# Side-chain swaps in a minibinder against an RNA polymerase delta domain

A helical tyrosine, offering both an aromatic ring and a hydroxyl group, marks the site examined here. It belongs to the target, the HTH HARE-type domain of the probable DNA-directed RNA polymerase subunit delta from Oceanobacillus iheyensis.

Target sequence: LSMIELGVKILKEENKAMNYKVIFNKIAELKDFTDEQKQNMMAQFYTDMNVDGRFLTLGSGMWGLKRW

Starting sequence of the 79-residue minibinder: SNLTEEERQAKIKELREQIARLTGQIAEVKQDYRATANGAASAGMTKKEIADTLKLLRLLIMSLKAYRKEVRAELAALL

The predicted pose of the binder on its target:
């Protein structure tokens, strides 16, 4: 599963807004990222949320799914 | 390029809105960085956790600025 698909799944299971760092840390665990990979992949994940269209920022670093 | 004038104007509007959104996101992540560094948003974190978080936030800011630069270049090509 891609990072963005995992992000959707994580938010669906939580069923409420989550901080982007918390979402990414869960993705990093599921993907078994090394510390170096985490440093490189967070920015890509954040950018992917911006362009995907299923995500909505609620401010203060909190993100949810647009269909909520 | 090969867009109609209406399509070109719509794209310009979209790119301007994207630049504004990215500018707001950069400001938000910079505030998150400052709050983590000064302790306001890092209570209960180890020194390693704080350092790792600051590094991630710095890289995110850099990435967002690079993305905004790309969008600005795309806008300039349409003006």
């Amino acid at each position: 599963l891609s990072m963005i698909e995992l992000g959707v799944k994580i938010l669906k299971e939580e069923n409420k807004a989550m901080n982007y760092k918390v979402i990414f840390n869960k993705i990093a665990e599921l993907k078994d990222f090394t510390d170096e990979q985490k440093q490189n992949m967070m920015a890509q994940f954040y950018t992917d949320m911006n362009v995907d269209g299923r995500f909505l920022t609620l401010g203060s670093g909190m993100w949810g799914l647009k269909r909520w | 390029s090969n867009l109609t004038e209406e399509e070109r104007q719509a794209k310009i509007k979209e790119l301007r809105e994207q630049i504004a959104r990215l500018t707001g996101q950069i400001a938000e992540v910079k505030q998150d960085y400052r709050a983590t560094a000064n302790g306001a948003a890092s209570a209960g974190m180890t020194k390693k956790e704080i350092a790792d978080t600051l590094k991630l936030l710095r890289l995110l800011i850099m990435s967002l600025k690079a993305y905004r630069k790309e969008v600005r270049a795309e806008l300039a090509a349409l003006l």

Each design is made from, and compared with, the best one so far, called the parent. All structures, and every gain, loss or tie, are computed estimates rather than measurements.

## The surface around target Tyr46 and Thr47

The first design swaps binder glutamine 25 to serine on helix 1, and leucine 60 to methionine and leucine 64 to threonine on helix 2. The starting binder cannot be placed reliably on the target, so the old contacts are unknown. The swaps are predicted to leave the binder better able to bind. Ser25 lies against target Tyr46 and hydrogen bonds to it and to Asn50. Met60 rests on target Tyr20, Ala43 and Tyr46, while Thr64 hydrogen bonds to Asn50. Small polar residues and a flexible nonpolar one plausibly suit this mixed surface, although no swap can be credited alone. This design becomes the parent.

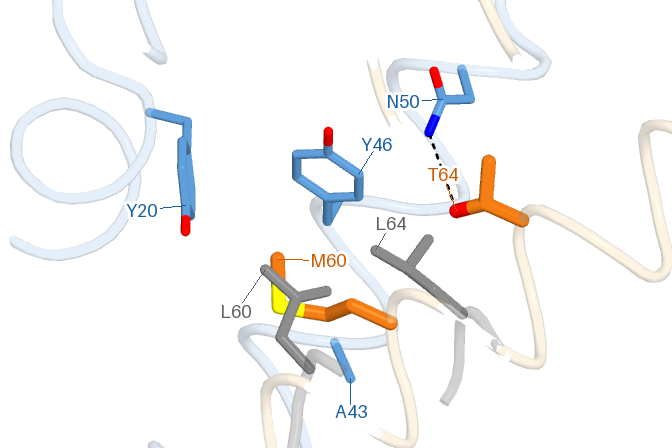
Leucine 60 to methionine and leucine 64 to threonine, with old side chains gray, new ones orange, and target Tyr20, Ala43, Tyr46 and Asn50 blue. Each close-up shows one of several predicted models, with close polar atoms joined by dashes; the description keeps to bonds found in a majority of the models.

The second design swaps arginine 21 to serine, lysine 55 to arginine and serine 63 to tyrosine. In the parent, Arg21 touches target Leu56 and lies near the like charge of target Lys66, Lys55 has no stable partner, and Ser63 hydrogen bonds to target Thr47. The computed verdict is essentially unchanged binding. Ser21 makes no lasting contact, Arg55 hydrogen bonds to target Gln39, and Tyr63 covers target Ala43 and Thr47. Binder Asp32 also gains a salt bridge to target Lys21. Gains and losses may cancel, and the parent stays.

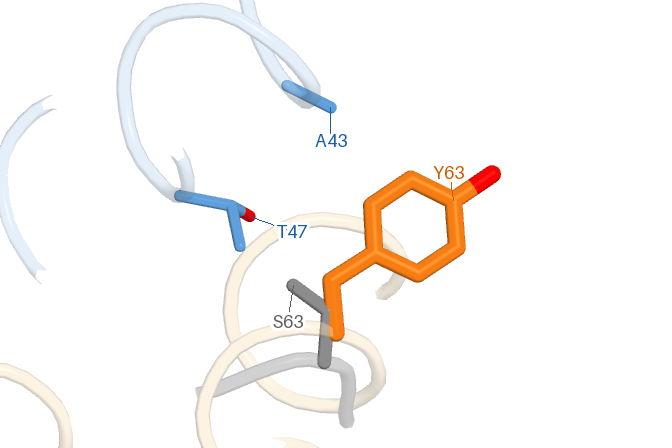
Serine 63 to tyrosine, beside target Ala43 and Thr47.

The third design swaps leucine 57 to tyrosine on helix 2, where the leucine only grazes target Tyr20. In the model, this likely makes a looser binder than the parent. Tyr57 hydrogen bonds to target Lys21, but the binder shifts, and its Leu22 leaves target Asn50 for Thr57. The displacement may cost more than the bond returns, and the swap is dropped.

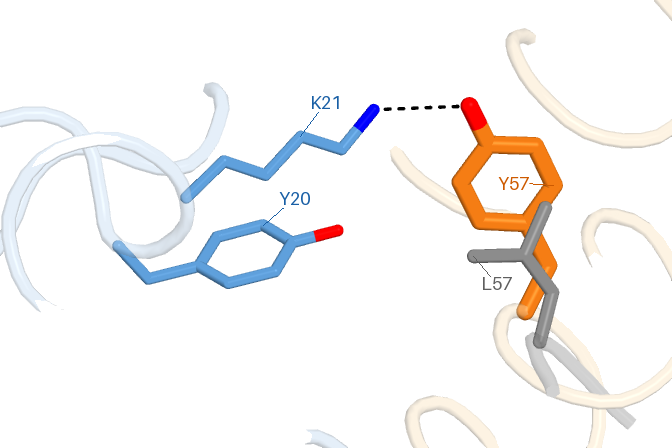
Leucine 57 to tyrosine, beside target Tyr20 and Lys21.

The fourth design swaps serine 25 to tyrosine, replacing the residue that hydrogen bonds to target Tyr46 and Asn50. Introducing this swap is expected to lower binding sharply. The binder no longer has a dependable placement, so no new contacts can be assigned. Helix 1 probably approaches the target too closely here to admit a ring. Ser25 stays.

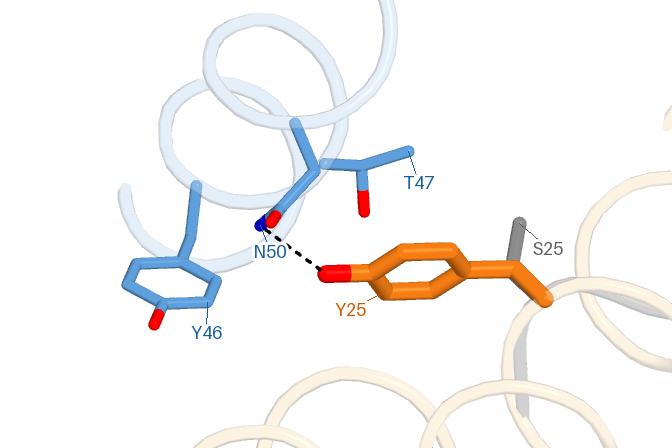
Serine 25 to tyrosine, with the old binder laid onto the new pose, near target Tyr46, Thr47 and Asn50.

## Target Asn50, Val51 and the adjoining helix

The fifth design swaps tyrosine 67 to lysine on helix 2, where the ring leans on target Val51. With this swap, the complex is predicted to form far more readily. Lys67 lies along both target Thr47 and Val51. Helix 1 also engages Val51: binder Gln18 and Leu22 touch it, and Arg21 hydrogen bonds to its backbone. A slender, flexible side chain may let both helices settle around the valine. This design is the new parent.

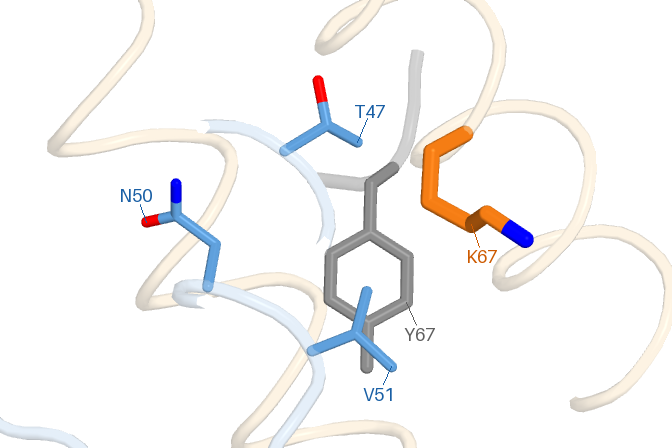
Tyrosine 67 to lysine, beside target Thr47, Asn50 and Val51.

The sixth design swaps arginine 21 to serine, lysine 55 to arginine and serine 63 to leucine. In this parent, Arg21 hydrogen bonds to the target backbone at Asn50 and Val51, Lys55 touches target Gln39, and Ser63 meets target Ala43 and bonds to Thr47. What the swaps produce is largely unaltered predicted binding. Ser21 hydrogen bonds to Asn50, Arg55 remains on Gln39, and Leu63 keeps Ala43 but cannot bond to Thr47. Retaining most partners may explain the tie, and the parent stands.

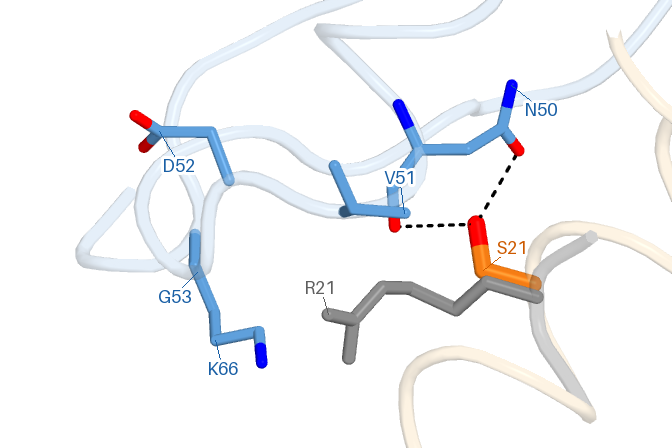
Arginine 21 to serine, with target Asn50, Val51, Asp52, Gly53 and Lys66.

The seventh design swaps serine 63 to leucine alone, removing the hydroxyl that bonds to target Thr47. The variant is modelled as about equally able to bind. Leu63 contacts target Ala43 and Gln44, while binder Thr64 loses its backbone bond to Thr47. Added packing seems to offset the lost hydrogen bonding. Ser63 is retained.

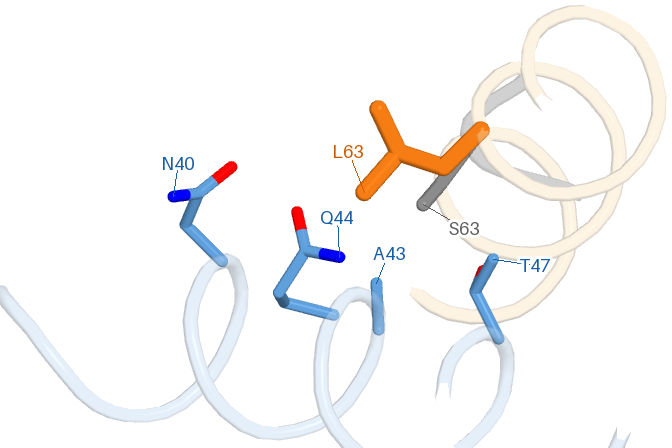
Serine 63 to leucine, among target Asn40, Ala43, Gln44 and Thr47.

The eighth design swaps leucine 22 to tyrosine, valine 29 to leucine and leucine 56 to alanine. Binder Leu22 sits against target Asn50 and Val51, Val29 against target Tyr46, and Leu56 against target Gln39 and Met42. The predicted verdict is greatly reduced binding. Leu29 still meets Tyr46, but Tyr22 loses Val51 and Ala56 loses Met42. Binder Gln18 and Arg21 also release Val51. Crowding at position 22 or a gap at 56 could be responsible, but the effects cannot be separated. None of the swaps is kept.

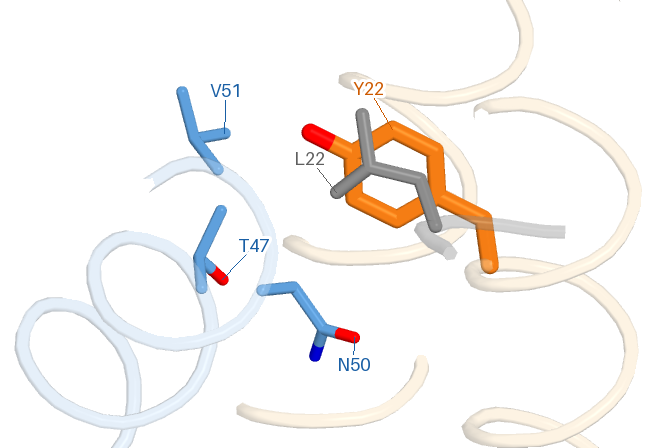
Leucine 22 to tyrosine, beside target Thr47, Asn50 and Val51.

## From target Lys21 and Gln39 across to Tyr46

The ninth design again swaps leucine 57 to tyrosine, now in the parent carrying Lys67, where the leucine still only brushes target Tyr20. This likely makes a tighter binder, according to the prediction. Tyr57 hydrogen bonds to target Lys21 as before, but the binder holds its position. The contacts around target Val51 may now anchor it well enough to add the bond without rearranging. This design becomes the parent.

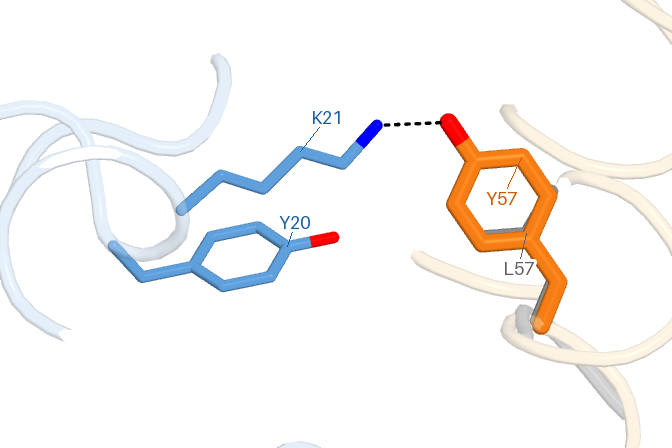
Leucine 57 to tyrosine, with target Tyr20 and Lys21.

The tenth design swaps glutamine 9 to glutamate, aspartate 52 to asparagine and tyrosine 57 to leucine. Binder Gln9 has no regular partner, Asp52 bonds through its backbone to target Gln39, and Tyr57 bonds to target Lys21. Introducing these swaps is expected to leave binding roughly intact. Glu9 remains unengaged, Asn52 keeps the backbone bond, and Leu57 loses Lys21 and just reaches target Tyr20. The contacts do not explain why removing Tyr57 carries no clear cost here. The parent is unchanged.

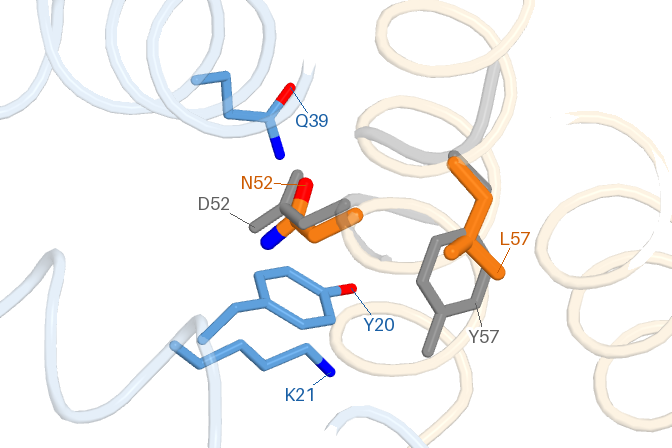
Tyrosine 57 to leucine and aspartate 52 to asparagine, with target Tyr20, Lys21 and Gln39.

The eleventh design repeats arginine 21 to serine, lysine 55 to arginine and serine 63 to leucine, now alongside Tyr57. The old residues respectively contact the target's Asn50 backbone, its Gln39, and its Ala43 and Thr47. With these swaps, the complex is computed to form about as readily. Ser21 hydrogen bonds to Asn50 and Arg55 to Gln39, while Leu63 touches target Ala43 and Gln44. Binder Glu17 gains a salt bridge to target Lys66. These contacts may balance the hydrogen bonding lost at Thr47, and the parent stays.

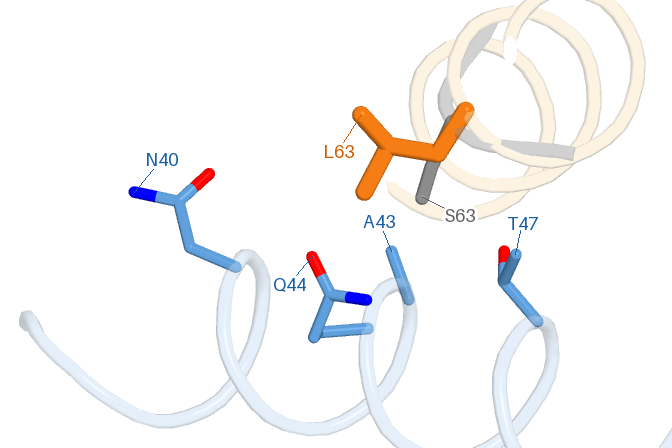
Serine 63 to leucine, with target Asn40, Ala43, Gln44 and Thr47.

The twelfth design swaps leucine 59 to aspartate on helix 2, where the leucine rests on target Gln39. What this produces is weaker predicted binding. Asp59 scarcely reaches target Ala43, and binder Asp52, Lys55 and Leu56 all lose Gln39. A short, charged side chain probably cannot replace the nonpolar surface that holds the glutamine against this helix. Leu59 is retained.

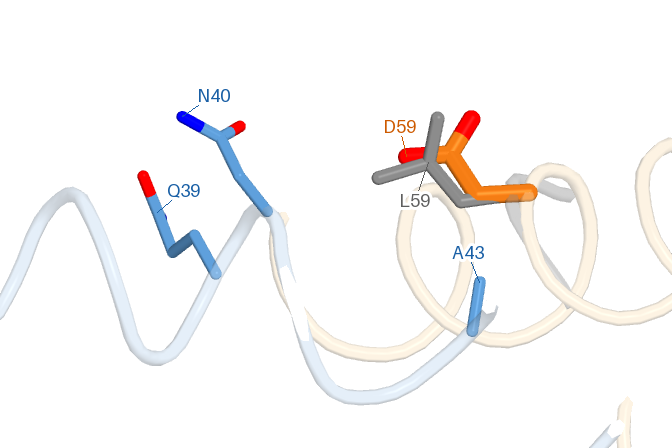
Leucine 59 to aspartate, beside target Gln39, Asn40 and Ala43.

The thirteenth design swaps valine 29 to isoleucine on helix 1, where the valine abuts target Tyr46. The variant is predicted to be about as able to bind as the parent. Ile29 meets the same ring, suggesting that the extra carbon fits but adds little. Val29 stays.

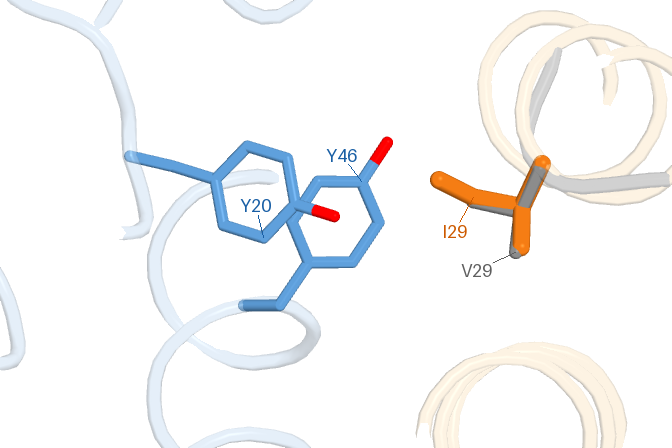
Valine 29 to isoleucine, beside target Tyr20 and Tyr46.

The fourteenth design swaps binder leucine 56 to histidine, replacing a side chain that contacts target Gln39 and Met42. The computed verdict is reduced binding. His56 keeps Met42 and hydrogen bonds to target Tyr20, but both it and binder Asp52 lose Gln39, although binder Lys55 gains a bond there. The polar ring probably fits less well than leucine, and the swap is not kept.

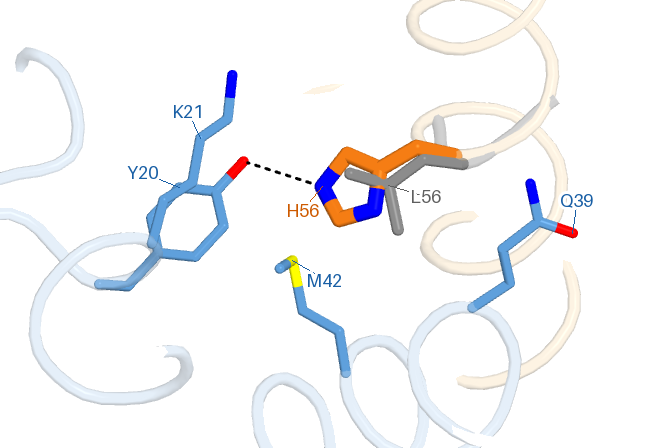
Leucine 56 to histidine, among target Tyr20, Lys21, Gln39 and Met42.

## The whole interface

The best design overall is the ninth, which differs from the start by Ser25, Tyr57, Met60, Thr64 and Lys67. Its interface is modelled with confidence, and it is predicted to bind far better than the start.

Final sequence: SNLTEEERQAKIKELREQIARLTGSIAEVKQDYRATANGAASAGMTKKEIADTLKLYRLMIMSTKAKRKEVRAELAALL

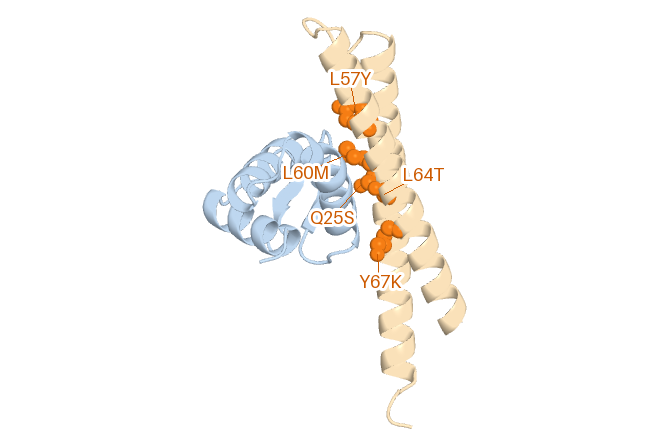
The final complex, with the target pale blue, the binder pale orange and side chains that differ from the start as orange spheres.

The predictions favor a binder whose helices 1 and 2 cover the target from Gln39 to Val51. Around target Tyr46 and Thr47, they favor small polar Ser25 and Thr64 with nonpolar Met60, introduced only as a group, and valine or isoleucine at binder position 29. At target Val51, slender Lys67 is strongly preferred to tyrosine, alongside binder Gln18 and Leu22. Near target Gln39, binder positions 56 and 59 do best with leucine among the residues tried. Binder Tyr57 can help by reaching target Lys21, but its value depends on the surrounding sequence, while binder positions 21, 55 and 63 tolerate the alternatives tried.

The predictions disfavor a bulky ring at binder position 25, histidine at 56, aspartate at 59, and the combination of Tyr22, Leu29 and Ala56. They also suggest that a new hydrogen bond is a poor trade if it shifts the binder or disturbs its packing.